The target is human ubiquitin-like protein ISG15.

Target sequence: GWDLTVKMLAGNEFQVSLSSSMSVSELKAQITQKIGVHAFQQRLAVHPSGVALQDRVPLASQGLGPGSTVLLVVDKCDEPLSILVRNNKGRSSTYEVRLTQTVAHLKQQVSGLEGVQDDLFWLTFEGKPLEDQLPLGEYGLKPLSTVFMNLRLRGG

Starting minibinder: SSEDEEFVKAVIRLLEAFYKDDEFRFPVDDSPEYREYVKKTERGRRIGRLLKKFIEERKRKKKR

Computed backbone of the complex, before any changes:
């Protein structure tokens, strides 16, 4: 496994250990475990060059190895943004959200506006079902992204 | 110091890879540790000033 040093904007440092794929995804997961920030909040680069890490490129192919140092800047992603949710009739309504809130919280907002209990529908974005316990940021929502409301059909 | 400037340049390069519009909020490490570091240390204050300068220069270049 690799031990990497993570150097933050304030100059504080900590170590993470990689034992599996040696990927950017694994690195972000270990940082999440260490300091509690989601992967979508993490901006990573090679130290000292400042060259941003590419998510789909193995760490070794980006000049990193055991004992390497990476730079981390955390984006809180806590500013409000507007998204659209298209209901089952094709009408879109605007919702103010934060990327750090859960899908379950968004479903409560949709339930309140549409008058449908939150266990009677699920949401999709770019064809992917949104999982209740995950934050919206995990799905890459941006200002004015459209999320789709899908009704669950119940047999009689 | 020159080491602080090199570090800030690396951070700026990282941020330019992720934030391309003048309307991007400049991300700030918002942890309690960072806030105390910036308030209490000379290095933290230098880093903060350098980053603020970059943000202001980026905003100026985007306005016409």
């Amino acid at each position: 496994g690799w031990d990497l040093t993570v150097k933050m904007l304030a100059g504080n440092e900590f170590q993470v250990s990689l034992s599996s794929s040696m990927s950017v995804s694994e690195l972000k997961a270990q940082i999440t475990q260490k300091i509690g920030v989601h992967a979508f909040q993490q901006r990573l680069a090679v130290h000292p060059s400042g060259v941003a890490l590419q998510d789909r490129v193995p760490l070794a192919s980006q000049g990193l190895g055991p004992g390497s140092t990476v730079l981390l800047v955390v984006d809180k992603c806590d500013e409000p943004l507007s998204i659209l949710v298209r209901n089952n009739k094709g009408r879109s309504s605007t919702y103010e959200v934060r990327l750090t809130q859960t899908v379950a919280h968004l479903k409560q907002q949709v339930s309140g506006l549409e008058g449908v209990q939150d266990d009677l529908f699920w949401l999709t974005f770019e064809g992917k079902p949104l999982e209740d316990q995950l934050p919206l940021g995990e799905y890459g929502l941006k200002p004015l992204s459209t999320v789709f409301m899908n009704l669950r059909l119940r047999g009689g | 110091s020159s080491e602080d400037e090199e570090f800030v340049k690396a951070v700026i390069r990282l941020l330019e890879a992720f934030y391309k519009d003048d309307e991007f909020r400049f991300p700030v490490d918002d942890s309690p540790e960072y806030r105390e570091y910036v308030k209490k240390t000379e290095r933290g204050r230098r880093i903060g000033r350098l980053l603020k300068k970059f943000i202001e220069e980026r905003k100026r270049k985007k306005k016409r």

All structures and binding effects described here are computed predictions, not measurements.

The starting design is the first reference. Its Val8 has no steady target contact, and its Arg43 lies near the target's similarly charged Lys7. Is predicted binding preserved with alanine in place of Val8 and glutamine in place of Arg43?

Result: Yes, essentially preserved, and the reference stays. Neither new residue makes a steady contact. Glutamine removes the like-charge pairing, but the two edits together bring no clear benefit.

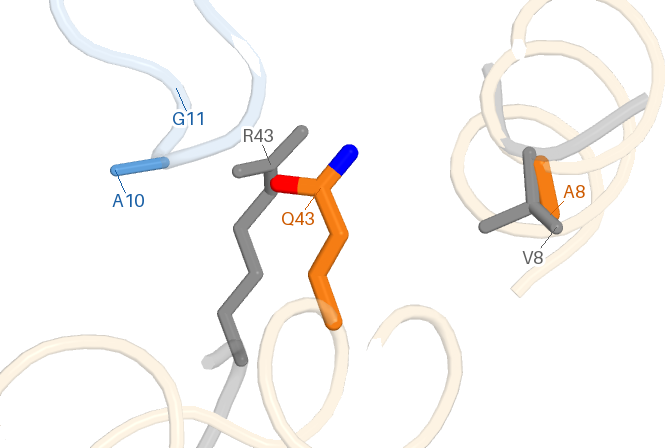
Glutamine in place of binder Arg43 and alanine in place of Val8, with old side chains gray, new ones orange and target Ala10 and Gly11 blue. In every panel, a dashed line is a polar contact in that particular model; a bond that most other predictions lack is treated as absent in the text.

Binder Leu15 rests against target Val73, and binder Leu51 against target Leu9. Would ordering tryptophan in place of both leucines be expected to give a better binder?

Result: No, a worse one is predicted. Each tryptophan touches the same target residue as the leucine did, so the extra bulk may simply fit these hydrophobic spots less well.

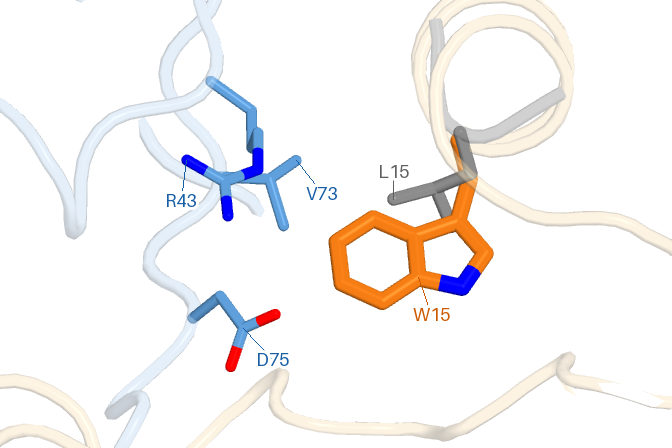
Tryptophan in place of binder Leu15, with target Arg43, Val73 and Asp75.

Binder Phe18 lies against target Arg43 and Ala52, while binder Tyr19 hydrogen-bonds to target Arg43 and Asp75. True or false: aspartate in place of both Phe18 and Tyr19 weakens predicted binding.

Result: True, by a wide margin. The binder cannot be placed on the target with confidence. Losing both rings and adding negative charge near target Asp75 are plausible causes.

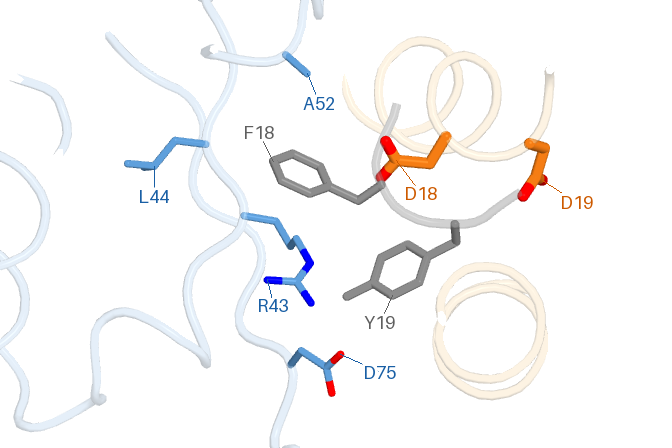
Aspartate in place of binder Phe18 and Tyr19, with target Arg43, Leu44, Ala52 and Asp75.

The binder's loop residue Tyr19 bonds to target Arg43 and Asp75, and its third-helix Tyr37 touches target Ala10 and hydrogen-bonds to that backbone. Is predicted binding preserved with tryptophan in place of Tyr19 and phenylalanine in place of Tyr37?

Result: No, it is reduced. Phe37 still touches target Ala10, but Trp19 finds no lasting partner. Both tyrosines' hydrogen bonds are gone, which probably contributes.

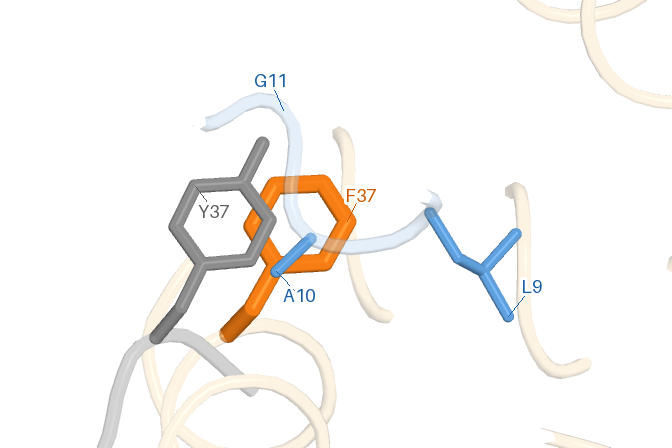
Phenylalanine in place of binder Tyr37, with target Leu9, Ala10 and Gly11.

The binder's Phe18 ends its first helix against target Arg43 and Ala52, while its Lys62 has no steady contact. Would ordering histidine in place of Phe18 and glutamine in place of Lys62 give a better predicted binder?

Result: Yes, slightly better, and this variant becomes the reference. His18 keeps the contact with target Arg43 but not Ala52, and Gln62 stays unengaged. The contacts do not explain the small gain.

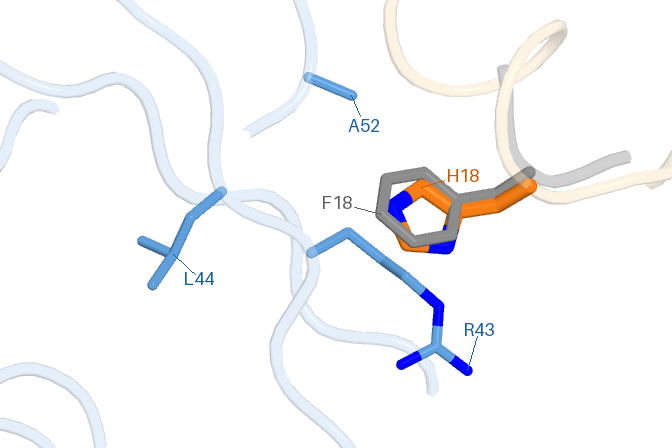
Histidine in place of binder Phe18, with target Arg43, Leu44 and Ala52.

Binder Arg13 hydrogen-bonds to the backbone of target Ser49 and touches Gly50, while binder Arg43 sits near target Lys7. True or false: histidine in place of Arg13 with leucine in place of Arg43 weakens predicted binding.

Result: True, it becomes far weaker, and no reliable bound arrangement emerges. Histidine may be too short to reach the target loop's backbone, though the leucine could also be responsible.

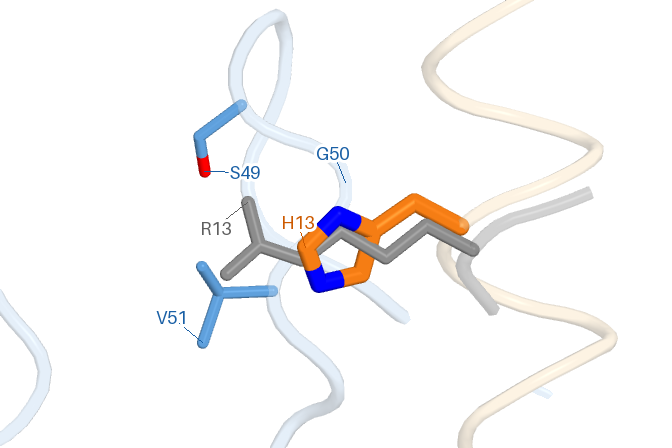
Histidine in place of binder Arg13, with target Ser49, Gly50 and Val51.

Binder Phe7 nestles against target Lys7, Leu9 and Leu71, with binder Arg43 near that same lysine. Is predicted binding preserved with tyrosine in place of Phe7 and leucine in place of Arg43?

Result: No, it is greatly reduced. Tyr7 keeps those contacts and adds hydrogen bonds to the backbone of target Met8 and Leu9, while Leu43 grazes target Gly11. However, binder Pro27, Tyr34 and Leu51 lose their respective contacts with target Asp75, Ala10 and Leu9. Accommodating the hydroxyl may shift the binder, but Leu43 appears in both this variant and the previous one and is also suspect.

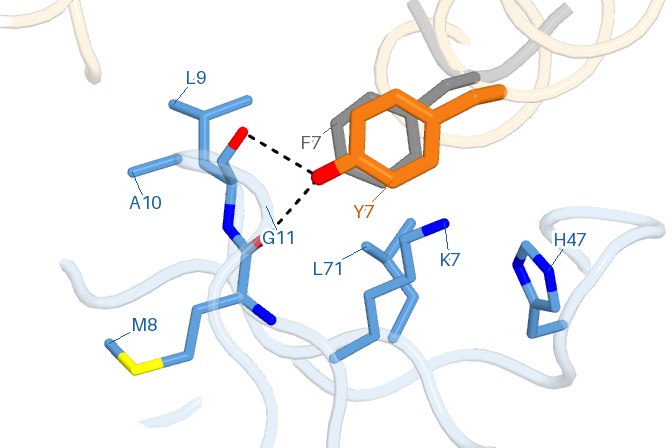
Tyrosine in place of binder Phe7, with target residues including Lys7, Met8, Leu9 and Leu71.

Binder Ala17 only brushes target Ala52, whereas binder Tyr19 bonds to target Arg43 and Asp75. Would ordering valine in place of Ala17 and glutamine in place of Tyr19 be expected to give a better binder?

Result: No, a far worse one is predicted, with its position on the target uncertain. Glutamine can hydrogen-bond but may lack tyrosine's reach, and branched valine may suit the helix less than alanine.

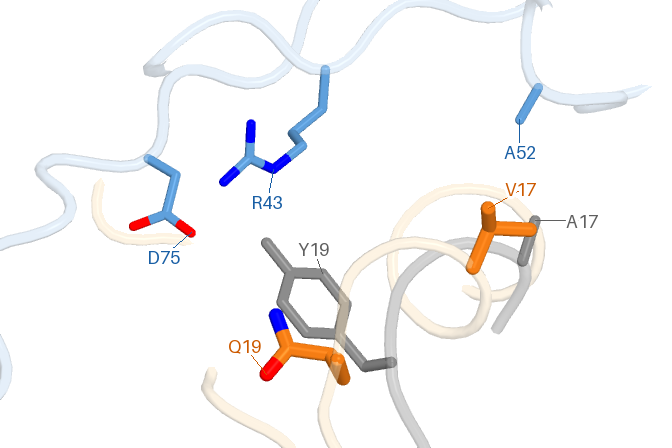
Glutamine in place of binder Tyr19 and valine in place of Ala17, with target Arg43, Ala52 and Asp75.

The binder's second-helix Asp29 skims target Val74, and its third-helix Tyr34 leans on target Leu9 and Ala10. True or false: arginine in place of Asp29 with phenylalanine in place of Tyr34 weakens predicted binding.

Result: False, predicted binding strengthens, and this variant becomes the reference. Arg29 has no steady partner, and Phe34 retains only target Leu9. Binder Glu6 now meets target Pro48, while binder Phe7 and Arg43 both part from target Lys7. A less polar ring may suit Leu9, or removing Asp29 may help near the target's acidic residues; the two effects cannot be separated.

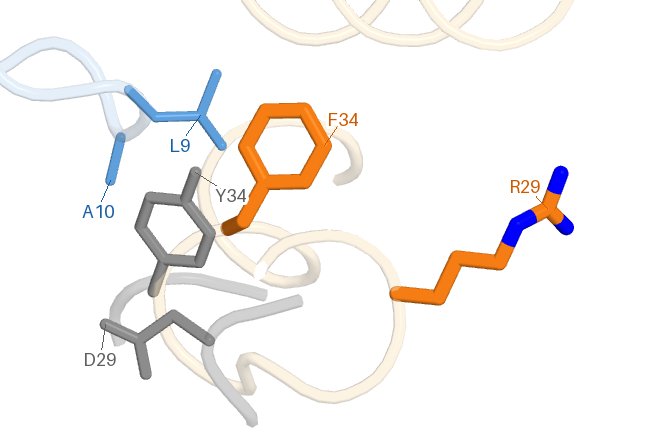
Phenylalanine in place of binder Tyr34 and arginine in place of Asp29, with target Leu9 and Ala10 and the old binder overlaid on the new pose.

In this reference, binder Asp30 lies near the similarly charged target Glu79, and binder Tyr37 covers target Ala10 and Gly11. Is predicted binding preserved with glutamate in place of Asp30 and arginine in place of Tyr37?

Result: No, it falls sharply. Glu30 just reaches target Lys76. Arg37 touches target Ala10 and bonds to its backbone but leaves Gly11, and binder Glu6 loses target Pro48. A flexible chain may cover this target loop less well than a flat ring.

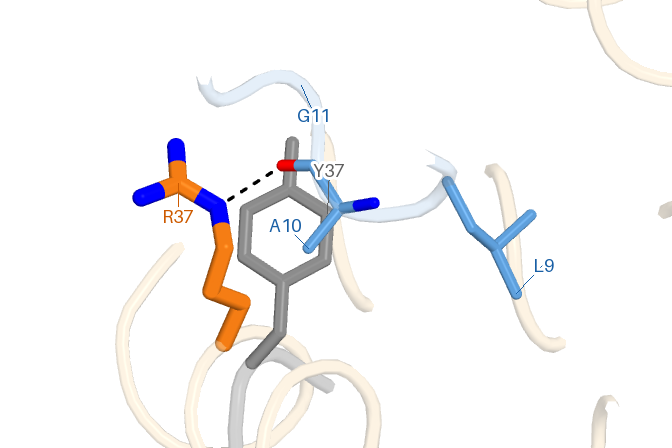
Arginine in place of binder Tyr37, with target Leu9, Ala10 and Gly11.

Binder Val11 fits against target Leu9 and Leu71, and binder Tyr37 against target Ala10 and Gly11. Would ordering leucine in place of Val11 and asparagine in place of Tyr37 give a better predicted binder?

Result: No, a much worse one. Leu11 keeps only target Leu9, and Asn37 makes no lasting contact. Binder Val28 and Phe34 lose target Leu9, and binder Tyr19 loses its bond to target Arg43. Crowding at position 11, the missing ring at 37, or both may unsettle the interface.

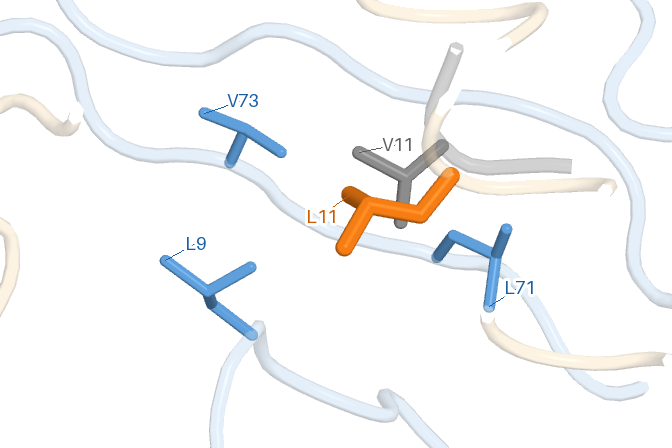
Leucine in place of binder Val11, with target Leu9, Leu71 and Val73.

Binder Tyr19 bonds to target Arg43 and Asp75, while binder Arg29 has no steady contact. True or false: phenylalanine in place of Tyr19 with glutamate in place of Arg29 weakens predicted binding.

Result: True, it becomes weaker. Neither new residue holds on to the target. The missing hydroxyl is a likely cause, although the charge reversal may contribute, as may binder Asp22, now close to target Glu79.

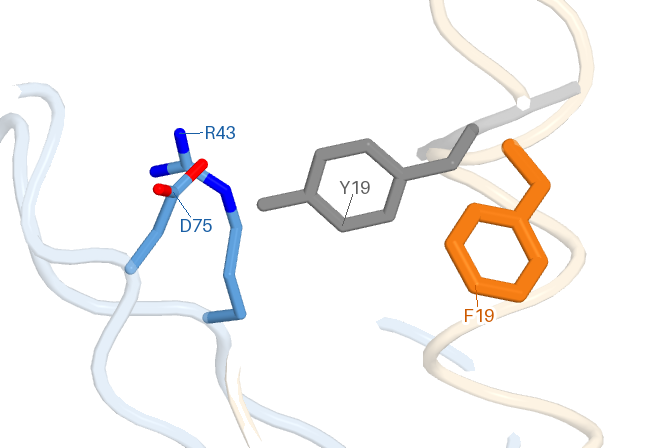
Phenylalanine in place of binder Tyr19, with target Arg43 and Asp75.

Binder Arg13 engages the target's Ser49 backbone and Gly50, and binder Tyr19 bridges target Arg43 and Asp75. Is predicted binding preserved with threonine in place of Arg13 and aspartate in place of Tyr19?

Result: No, it is much reduced. Thr13 touches target Gly50 without bonding to Ser49, and Asp19 has no steady partner, probably because both are too short. New interactions, including a hydrogen bond from binder His18 to target Arg43, do not compensate.

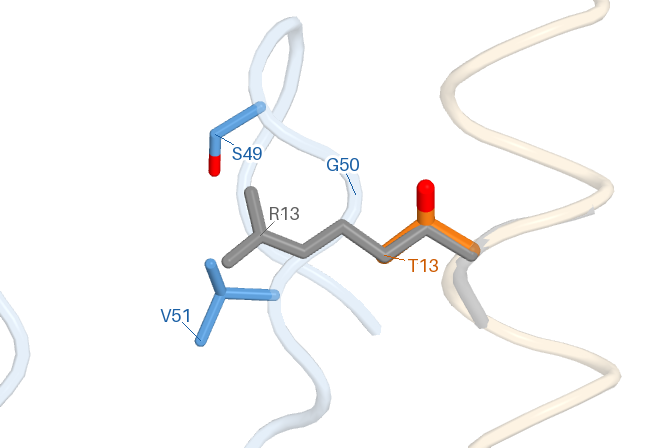
Threonine in place of binder Arg13, with target Ser49, Gly50 and Val51.

The binder's loop residue Lys20 has no steady contact, and its second-helix Phe26 only grazes target Glu79. Would ordering proline in place of Lys20 and arginine in place of Phe26 be expected to give a better binder?

Result: Yes, a better one is predicted, and it becomes the reference. Arg26 lies against target Glu79 and forms salt bridges with it and Asp75. Matching this acidic patch probably helps, though Pro20, which makes no steady contact, might also contribute by stiffening the loop.

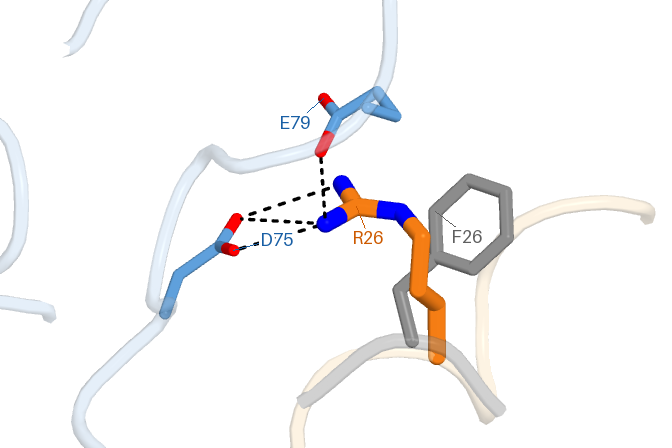
Arginine in place of binder Phe26, with target Asp75 and Glu79.

This last variant is the best overall, with a confidently modelled interface and far better predicted binding than the start. It carries His18, Pro20, Arg26, Arg29, Phe34 and Gln62.

Final sequence: SSEDEEFVKAVIRLLEAHYPDDEFRRPVRDSPEFREYVKKTERGRRIGRLLKKFIEERKRKQKR

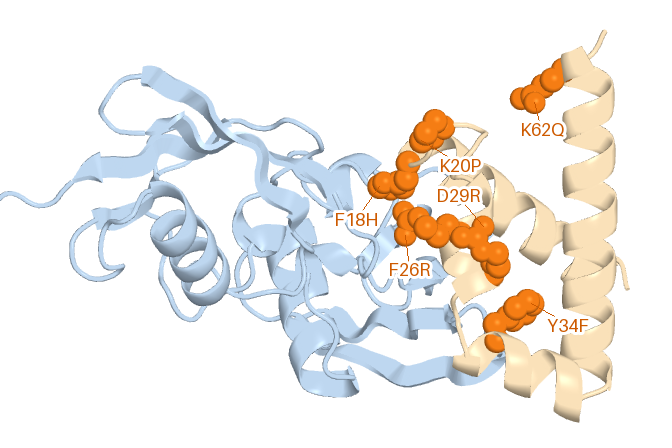
The final complex, with the target pale blue, the binder pale orange and side chains that differ from the start as orange spheres.

The predictions favor a closely fitted hydrophobic center: binder Phe7 and Val11 on target Leu9 and Leu71, binder Leu14 across the target strands bearing Ala45 and Val73, and binder Val28 and Phe34 on target Leu9. A ring at binder position 37, preferably tyrosine, appears to suit target Ala10 and Gly11.

Around that center they favor polar side chains with reach: binder Arg13 for the target's Ser49 backbone, binder Tyr19 for target Arg43 and Asp75, and binder Arg26 for target Asp75 and Glu79. Binder position 18 accepts histidine or phenylalanine against target Arg43.

In the binder, the predictions argue against replacing Tyr19, shortening Arg13, removing the ring at 37, enlarging residues 7, 11, 15 or 51, and putting leucine at 43. Because every variant pairs two edits, each of these single-position preferences remains an inference.